The target was the BON domain of DR_0888, an uncharacterized protein from Deinococcus radiodurans.

Target sequence: DTSRIAKAVLSAIRGNGELANNPIDVLQSGNSVILRGAVDSDHELRLAEQLARGVQGVSGVDISGLRVAQ

Starting antibody Fv, numbered sequentially along each chain: VH: QVQLQQSGPRLVRPSQTLSLTCAISGDSITNDDYYWSWIRQSPSRGLEWLGRTYYDDDWDDDYAVSVKSRITVNPDTSRNQFTLQLNSVTPEDTALYYCARSDRNQFGFGFPFDYWGQGTLVTVSS VL: QSALTQPASVSGSPGQSITISCTGTSSDRKIMEFISWYQQHPDKAPKVLLYEVSKRPSGVSSRFSGSKSGNTASLTISGLQAEDQADYHCSSVLNSRNIVFGGGTKLTVL

Predicted structure:
């Protein structure tokens, strides 16, 4: 299995103006991705998930490693 | 035991390219659990991360914005080493340069640099 | 340029506890989620003490502890010893591409 899907997800996150300056990393697990890091709000958390699910080849998104910074 | 051994010239003239090498023993540069970074230290700016290379099905890199236009970090898998090239140096690039390894996968997000080279003091001077 | 600010120096006596602060920009608390701390003795490379604010790698004394509140992370050294005299650096991740360090703090043990 490759990291191609995780790289595409990270690229999508880095290209989004609301998320680009957040410390977010992406790991690949099969055809699923795992997001880790921090965002500023529940809106940003959901946006990161939606962007990841929109990438070709992604079958699942685990956001349990993302936290909303307090 | 992982060791990072640095080599390269200690005096570089302004406008030239600063080149340093970090040889890895006890691990492989293609180990995809790790980033391979260059970091420098000066009295005026403290520690400053410059960039990294890493293997993730292919070679990838990230560079600090402050040097992105001038820096290249190159892996050399046949020699199990990586190099720093910093173009168009000025006296402000005078610093103690370190190579360092950090975890991509095991320690979670936050990138502690666990192994460092011995450091190379590079002076940029006419 | 400093996304992280540290006091230039702190001092303490053997046996005391001391705290070193690391403060980021007030608008971005995400930087405090991933603070690491390094100890650096003269002529040596830095050594990691803590990561992710308070996690301690194997082999690091429990005298070193970390916390955060608001836009400030803190390293606390309890039971101060002569060998703790060193420079201390905080570090964090601004985004997936950038790692930053504080300016460093010189600890003197008197």
């Amino acid at each position: 299995d490759t990291s191609r899907i995780a790289k595409a997800v990270l690229s999508a996150i880095r290209g989004n103006g609301e998320l680009a300056n957040n410390p977010i990393d992406v790991l690949q697990s099969g055809n699923s991705v795992i997001l880790r890091g921090a965002v500023d709000s529940d809106h940003e958390l959901r946006l990161a998930e939606q962007l990841a699910r929109g990438v070709q080849g992604v079958s699942g998104v685990d956001i349990s490693g993302l936290r909303v910074a307090q | 035991q992982v060791q990072l051994q640095q080599s390269g010239p200690r005096l570089v003239r302004p406008s030239q390219t600063l080149s340093l090498t970090c040889a890895i023993s006890g691990d492989s540069i293609t180990n995809d659990d790790y980033y391979w970074s260059w970091i420098r230290q000066s009295p005026s700016r403290g520690l400053e991360w410059l960039g990294r290379t890493y293997y993730d099905d292919d070679w990838d890199d990230d560079y600090a914005v402050s040097v992105k236009s001038r820096i290249t970090v190159n892996p050399d898998t046949s020699r199990n080493q990586f190099t720093l090239q910093l173009n168009s140096v000025t006296p402000e690039d005078t610093a103690l340069y370190y190579c360092a390894r950090s975890d991509r996968n095991q320690f979670g997000f936050g990138f502690p640099f666990d192994y460092w080279g011995q450091g190379t003091l590079v002076t940029v001077s006419s | 340029q400093s996304a992280l600010t540290q006091p230039a120096s702190v001092s303490g006596s053997p046996g005391q506890s001391i705290t070193i602060s690391c403060t980021g920009t007030s608008s971005d608390r995400k930087i405090m989620e991933f603070i690491s701390w390094y100890q650096q003795h003269p002529d040596k490379a830095p050594k990691v003490l803590l990561y992710e604010v308070s996690k301690r790698p194997s082999g690091v004394s429990s005298r070193f502890s970390g916390s955060k509140s608001g836009n400030t992370a803190s390293l606390t050294i309890s039971g101060l010893q002569a060998e703790d005299q060193a420079d201390y650096h905080c570090s964090s991740v601004l985004n997936s591409r950038n790692i930053v360090f504080g300016g460093g703090t010189k600890l003197t043990v008197l």

Every structure and outcome described here was computed by a predictive model, and none was measured.

The first trial combined heavy-chain Phe109Trp with light-chain Arg29Ser and Leu94His, and ranked far below the starting design, which remained the template. In CDR-H3, Phe109 had rested against target Pro23, Ile24, Asp25 and Gly37. Tryptophan gave up Pro23 and Ile24 for Arg36, suggesting that the larger ring fitted this patch poorly. In CDR-L1, serine lost the arginine's hydrogen bond to the backbone of target Gln70, so the cost may have been shared.

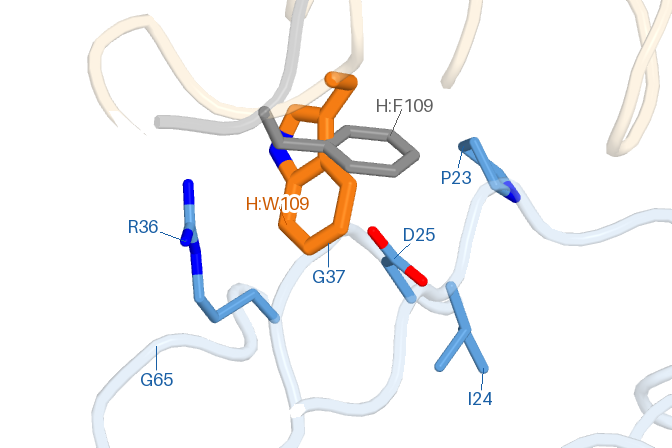
Heavy-chain Phe109Trp near target Pro23, Asp25 and Arg36, with the old side chain gray, the new one orange and target residues blue. Throughout, dashed lines are the polar contacts of just the one model drawn; some don't hold up in repeat predictions, and the text doesn't count them.

Heavy-chain Phe109Met, tried with light-chain Phe34Tyr and Asn95Asp, made binding less likely by the model. Methionine kept most of the phenylalanine's contacts. In CDR-L1, Tyr34 hydrogen-bonded to the backbone of target Gly37 but left Ala38 and Arg67, while Asp95 in CDR-L3 loosened the contact with target Asn21. The new polar bond apparently did not repay the lost packing.

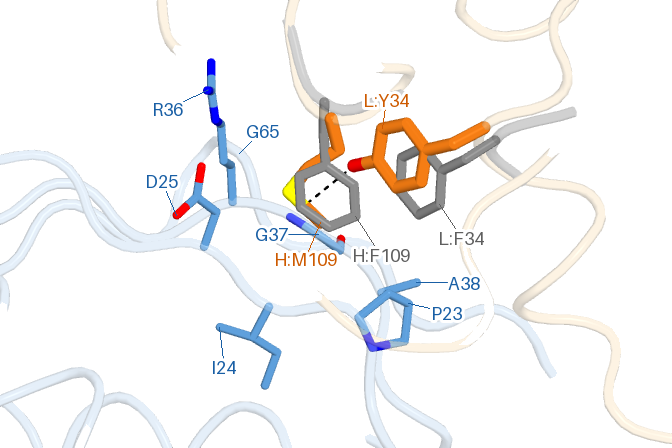
Heavy-chain Phe109Met and light-chain Phe34Tyr beside target Pro23, Asp25, Gly37 and Ala38.

With heavy-chain Gly108Glu and Pro112Ala and light-chain Glu33Phe, the ranking was essentially unchanged, and the template was kept. Light-chain Glu33 had formed a salt bridge with target Arg67. Phenylalanine instead lay across target Ala38, Arg67, Val68 and Ala69, while Glu108 in CDR-H3 took over the bridge in a shifted pose. One acid seemed to stand in for the other.

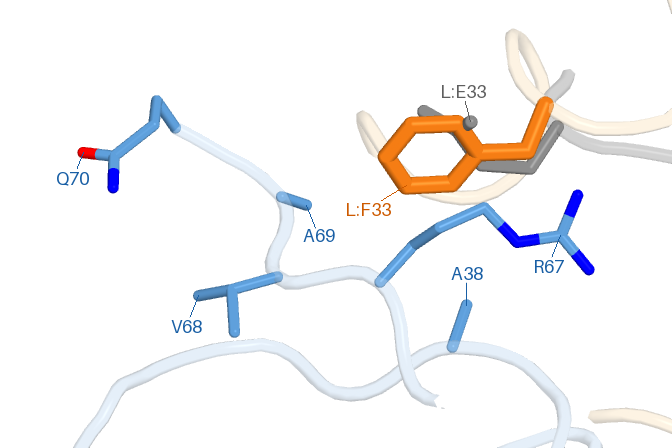
Light-chain Glu33Phe with target Ala38, Arg67, Val68 and Ala69.

Heavy-chain Asp58Trp and Gly108Glu together with light-chain Lys30Ser ranked lower. Lys30, in CDR-L1, had stretched along target Pro23, Ala38 and Val39, hydrogen-bonding to Asn22 and pairing its charge with Asp40. Serine preserved much of this but could not supply the salt bridge. New packing by Trp58 of CDR-H2 on target Ser3, Arg4 and Lys7 evidently did not compensate, and heavy-chain Glu108 found no lasting partner.

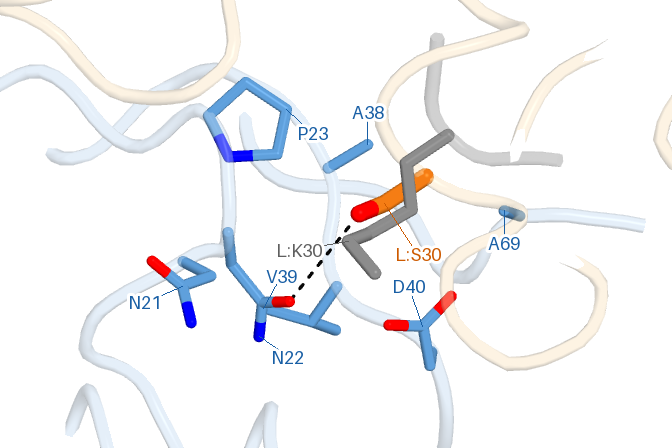
Light-chain Lys30Ser among target Asn22, Pro23, Val39 and Asp40.

The light-chain substitutions Lys30Asp, Leu94Glu and Ser96Phe left the antibody far less likely to bind, by the model. No reliable pose emerged, so the new contacts could not be read. Plausibly, aspartate was repelled by target Asp40, the lysine's former partner, while phenylalanine lacked the hydroxyl with which Ser96 could hydrogen-bond to target Arg14.

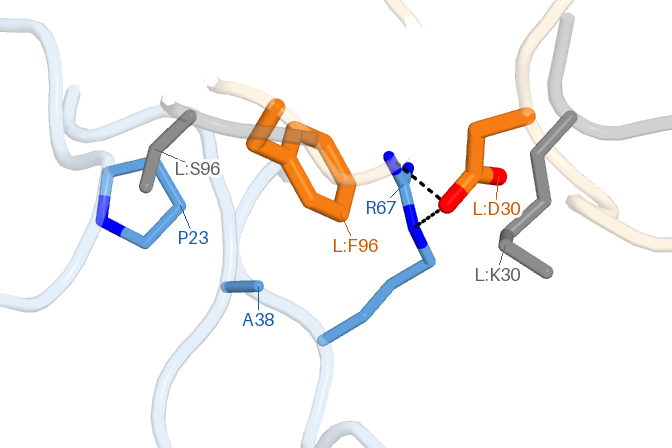
Light-chain Lys30Asp and Ser96Phe with target Pro23, Ala38 and Arg67, the old binder superimposed on the new pose.

A trial of heavy-chain Asp60Glu and Asn105Glu with light-chain Val93Pro and Ile99Ala ranked below the template. Glu60 kept the salt bridge to target Lys7, Glu105 made a backbone hydrogen bond to target Arg36, and Pro93 settled against target Pro23. These contacts did not explain the decline, although elsewhere light-chain Lys30 drew away from target Val39 and Ala69.

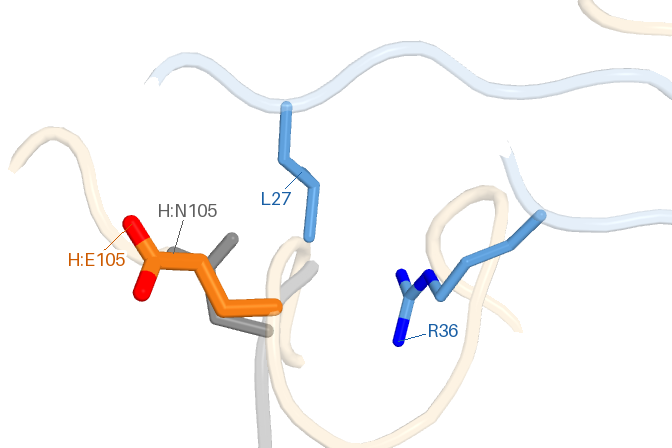
Heavy-chain Asn105Glu near target Leu27 and Arg36.

Heavy-chain Thr30Ser and Gly108Glu with light-chain Glu33Phe ranked slightly higher and became the template. Where glycine had only grazed target Arg36, Glu108 lay along it, hydrogen-bonded to the Gly37 backbone and formed a salt bridge with Arg67. Phe33 covered target Ala38, Arg67 and Ala69. This design differed from that of the third trial only at heavy-chain positions 30 and 112, neither in steady contact with the target, so the source of its small advantage was unclear.

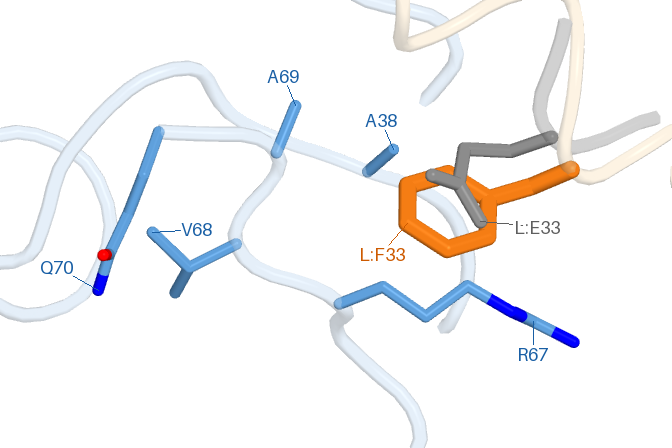
Light-chain Glu33Phe beside target Ala38, Arg67 and Ala69.

Next came heavy-chain Ser30Thr and Glu108Asp with light-chain Phe33Glu, and the ranking fell sharply. Glu33 recovered its salt bridge to target Arg67, but Asp108 merely brushed target Arg36, and heavy-chain Phe109 lost target Ile24. Because the variant amounted to the starting design with Gly108Asp alone, it implicated the aspartate. One methylene shorter than glutamate, it probably brought a charge into the interface without reaching a partner.

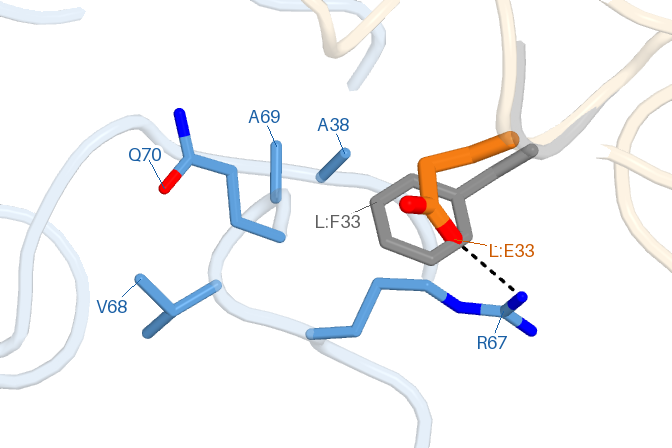
Light-chain Phe33Glu with target Ala38, Arg67 and Ala69.

When heavy-chain Phe109Arg was combined with light-chain Phe33Trp and Leu94Ile, the model judged binding much less likely. It could not place the antibody with confidence, so any explanation was tentative. Arginine put a charge where a nonpolar ring had covered target Pro23 and Ile24, and burying that charge would be costly even with Asp25 nearby. The extra bulk of light-chain Trp33 may also have interfered.

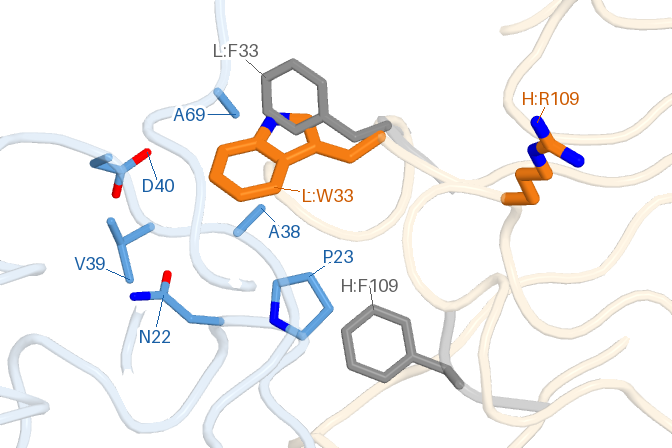
Light-chain Phe33Trp and heavy-chain Phe109Arg with target Asn22, Pro23, Ala38 and Asp40, the old binder overlaid on the new pose.

Heavy-chain Glu108Asp with light-chain Phe33Glu and Ile99Val also ranked far lower. Here Asp108 made a backbone hydrogen bond to target Asp25, which placed two negative charges close together and suggested repulsion. Glu33 again paired with target Arg67, and Val99 stayed clear of the target. In CDR-H2, Asp56 lost its hold on target Ser3 and Lys7.

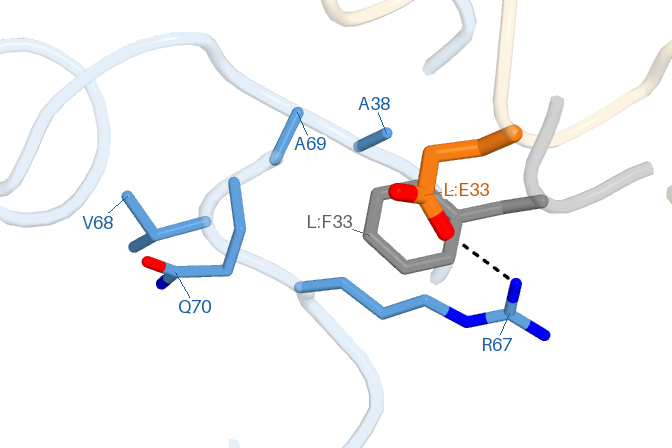
Light-chain Phe33Glu next to target Ala38, Arg67 and Ala69.

The variant carrying heavy-chain Asp33Tyr and Gln106Leu and light-chain Met32Leu ranked lower than the template. None of the new side chains touched the target consistently, and of the old ones only Gln106 had grazed it, at Arg36. The effect was presumably indirect, perhaps through loop shape. Heavy-chain Glu108 gained a salt bridge to target Arg36 but lost its hydrogen bond to Gly37, and heavy-chain Asp57 and Asn105 each lost a hydrogen bond as well.

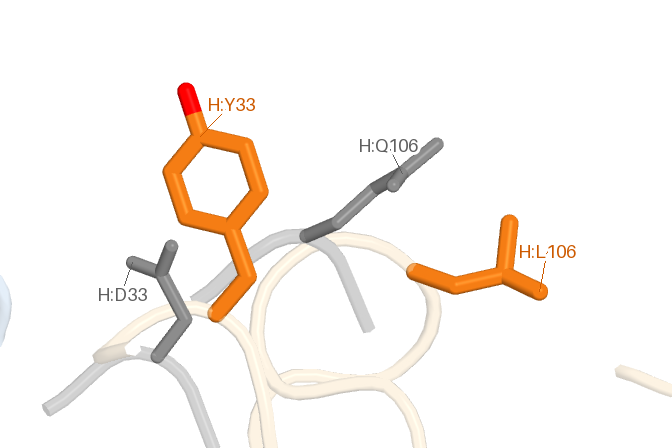
Heavy-chain Gln106Leu and Asp33Tyr, with no target residue near enough to be drawn.

Heavy-chain Phe109Trp, this time with light-chain Leu94Thr, Asn95Gln and Ser96Trp, gave a design less likely to bind, by the model. Trp109 kept all the phenylalanine's partners and added target Arg36, so the patch could accommodate the larger ring after all. It may have crowded its neighbor, however, since heavy-chain Glu108 lost its packing on target Arg36 and its bond to Gly37. In CDR-L3, Trp96 gave up the serine's hydrogen bond to target Arg14, although the backbone of Gln95 supplied another.

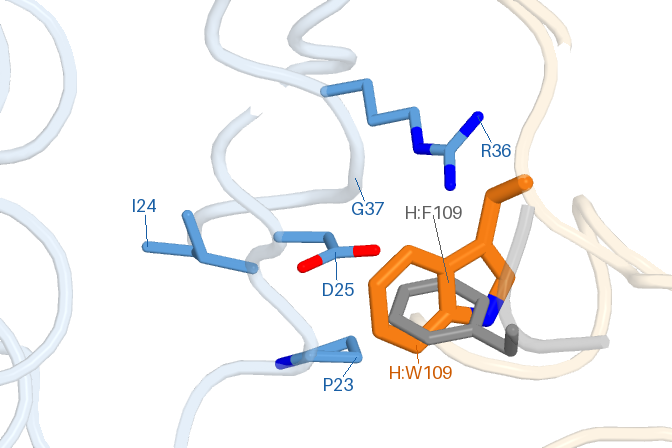
Heavy-chain Phe109Trp with target Pro23, Ile24, Asp25 and Arg36, the old binder superimposed on the new pose.

With heavy-chain Asp58Glu and Asp60Glu and light-chain Phe34Leu, the antibody ranked higher, and all three substitutions entered the template. In the previous template Asp60 had made no lasting contact, whereas the longer Glu60 reached target Lys7 to form a salt bridge. Glu58 still only brushed that lysine. Leu34 kept target Pro23 but released Gly37, Ala38 and Arg67, and heavy-chain Phe109 gained a backbone hydrogen bond to target Asp25. The smaller leucine may have let CDR-H3 seat more closely, though its share could not be separated from that of the glutamates.

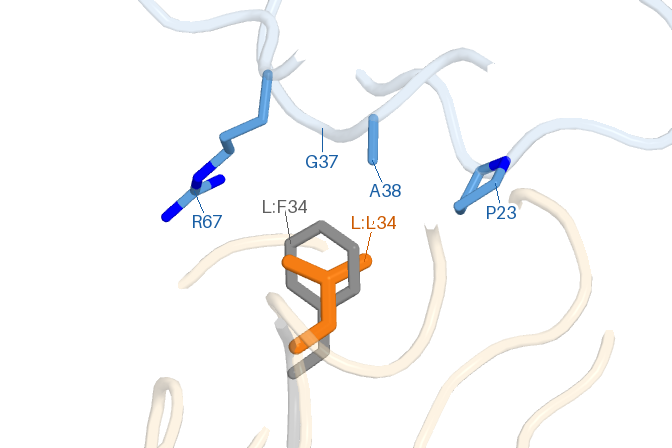
Light-chain Phe34Leu near target Pro23, Gly37, Ala38 and Arg67.

Heavy-chain Glu108Val and Phe109Leu, joined by light-chain Phe33Glu and Ile99Ala, made binding more likely by the model and were carried forward. Val108 rested on target Arg36 without the glutamate's polar bonds. Leu109 held target Pro23, Ile24 and Asp25 and kept the backbone hydrogen bond, so an aromatic ring appeared unnecessary there. Glu33 lay against target Ala38, Arg67 and Ala69, though without a salt bridge, and Ala99 stayed outside the interface. Together the changes may have improved the fit of CDR-H3 while leaving a single acid beside target Arg67.

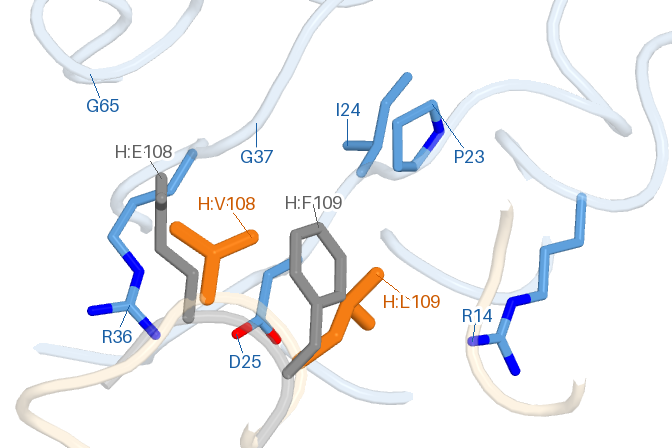
Heavy-chain Phe109Leu and Glu108Val against target Pro23, Ile24, Asp25 and Arg36.

A trial of heavy-chain Asp56Glu and Leu109His with light-chain Lys30Gln ranked much lower, and no dependable pose was found. All three positions had been engaged: Asp56 in a salt bridge with target Lys7, Leu109 on the patch around target Pro23, and Lys30 in a salt bridge with target Asp40. A polar histidine on that patch and the loss of the lysine's charge were both plausible causes, consistent with earlier trials at these positions.

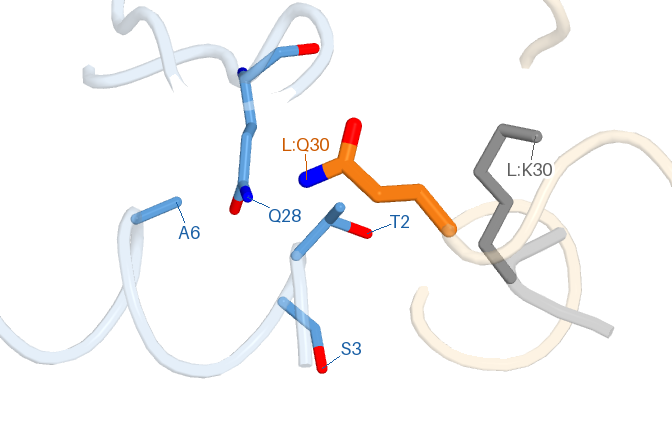
Light-chain Lys30Gln with target Thr2, Ser3, Ala6 and Gln28, the old binder overlaid on the new pose.

Heavy-chain Tyr35Arg, Asn105Glu and Gln106Leu with light-chain Val93Pro ranked a little higher, giving a new template. Pro93 lay against target Pro23, which valine had only skimmed. The heavy-chain substitutions left their own contacts unchanged, with Glu105 retaining a backbone hydrogen bond to target Arg36. Neighboring heavy-chain Arg104, however, gained a salt bridge to target Asp25 and a hydrogen bond to the Val26 backbone, suggesting a small adjustment of CDR-H3. The template now held all four substitutions of the sixth trial, whose value evidently depended on the surrounding sequence.

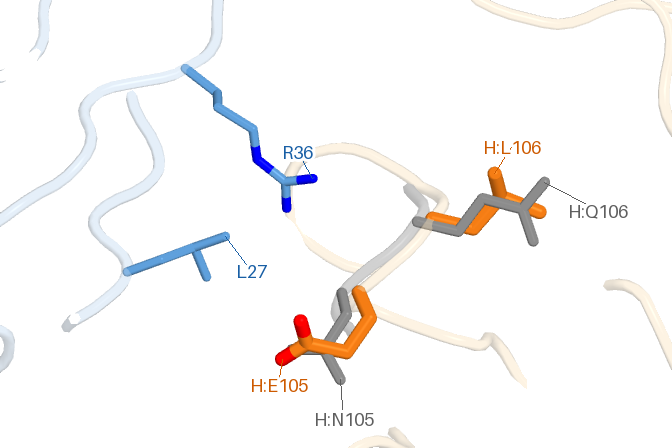
Heavy-chain Asn105Glu and Gln106Leu beside target Leu27 and Arg36.

After heavy-chain Asp57Gly and light-chain Ile31Arg, Pro93Val and Asn98Ser, binding was slightly less likely, by the model. Glycine removed a negative charge near target Asp1 but also gave up hydrogen bonds to Ser3, and heavy-chain Glu60 ceded its salt bridge with target Lys7 to heavy-chain Asp56. Arg31 added a hydrogen bond to the backbone of target Asn21, and Val93 stayed on target Pro23. The losses in CDR-H2 seemed narrowly to outweigh the gains.

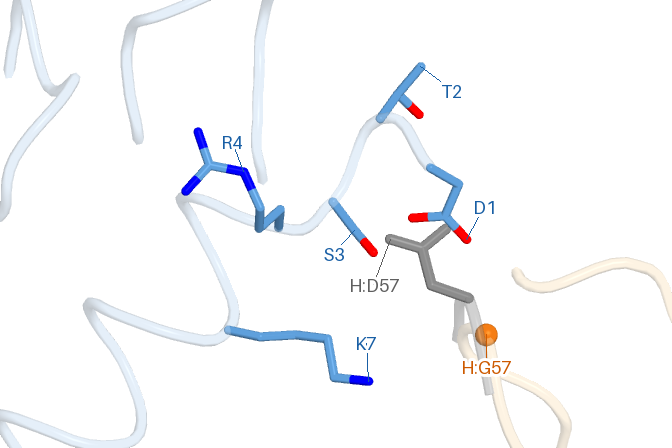
Heavy-chain Asp57Gly near target Asp1, Thr2, Ser3 and Lys7.

Heavy-chain Glu60Asp and Val108Asp with light-chain Pro93Ala and Leu94Ala ranked far below the template. Asp60 still paired with target Lys7, but Asp108 left target Arg36 and pressed against the like-charged Asp25. Heavy-chain Leu109 lost target Pro23 and Ile24, and light-chain Ala93 scarcely reached Pro23. As in the other variants with Asp108, a poorly placed charge was the likely problem, here perhaps compounded by thinner packing from CDR-L3.

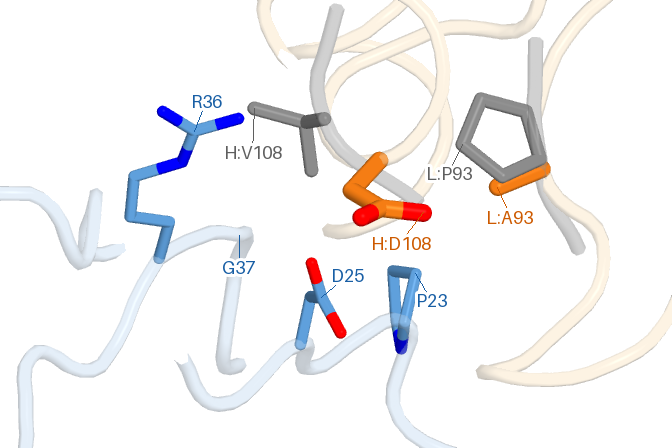
Heavy-chain Val108Asp and light-chain Pro93Ala with target Pro23, Asp25, Arg36 and Gly37.

The best design was the template from the sixteenth trial, which ranked far higher than the starting antibody and had a confidently predicted interface. It carried heavy-chain Thr30Ser, Tyr35Arg, Asp58Glu, Asp60Glu, Asn105Glu, Gln106Leu, Gly108Val and Phe109Leu, with light-chain Phe34Leu, Val93Pro and Ile99Ala.

Final sequence: VH: QVQLQQSGPRLVRPSQTLSLTCAISGDSISNDDYRWSWIRQSPSRGLEWLGRTYYDDEWEDDYAVSVKSRITVNPDTSRNQFTLQLNSVTPEDTALYYCARSDRELFVLGFPFDYWGQGTLVTVSS VL: QSALTQPASVSGSPGQSITISCTGTSSDRKIMELISWYQQHPDKAPKVLLYEVSKRPSGVSSRFSGSKSGNTASLTISGLQAEDQADYHCSSPLNSRNAVFGGGTKLTVL

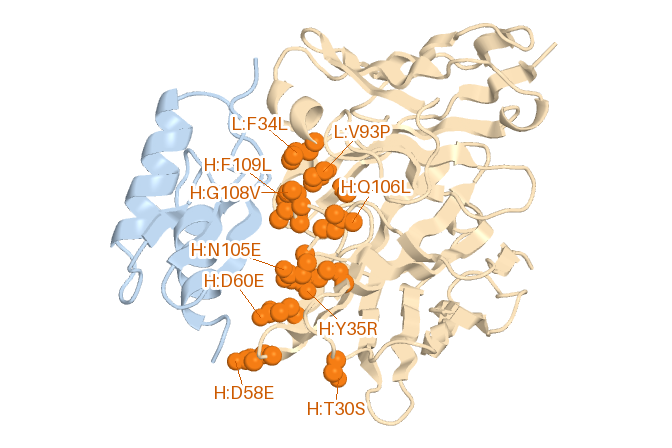
The final complex, with the target pale blue, the antibody pale orange and the side chains that differ from the start as orange spheres.

The predictions favored a compact nonpolar center surrounded by matched charges. At the center, heavy-chain Leu109 covered target Pro23, Ile24 and Asp25, light-chain Leu34 and Pro93 closed around Pro23, and heavy-chain Val108 rested on target Arg36. Around them, light-chain Lys30 paired with target Asp40, light-chain Glu33 and Glu52 with target Arg67, heavy-chain Arg104 with target Asp25, and heavy-chain Glu60 with target Lys7. Hydrogen bonds from heavy-chain Asp56 and Asp57 to target Ser3, and from light-chain Ser96 to target Arg14, completed the rim.

The clearest thing to avoid, by the model, was aspartate at heavy-chain 108, where valine and the longer glutamate were both accepted. Designs also ranked lower whenever they replaced light-chain Lys30, put a large aromatic at light-chain 96, or carried tryptophan, methionine, histidine or arginine at heavy-chain 109. Those substitutions always came with others, so the case against each rested on a recurring pattern rather than an isolated test.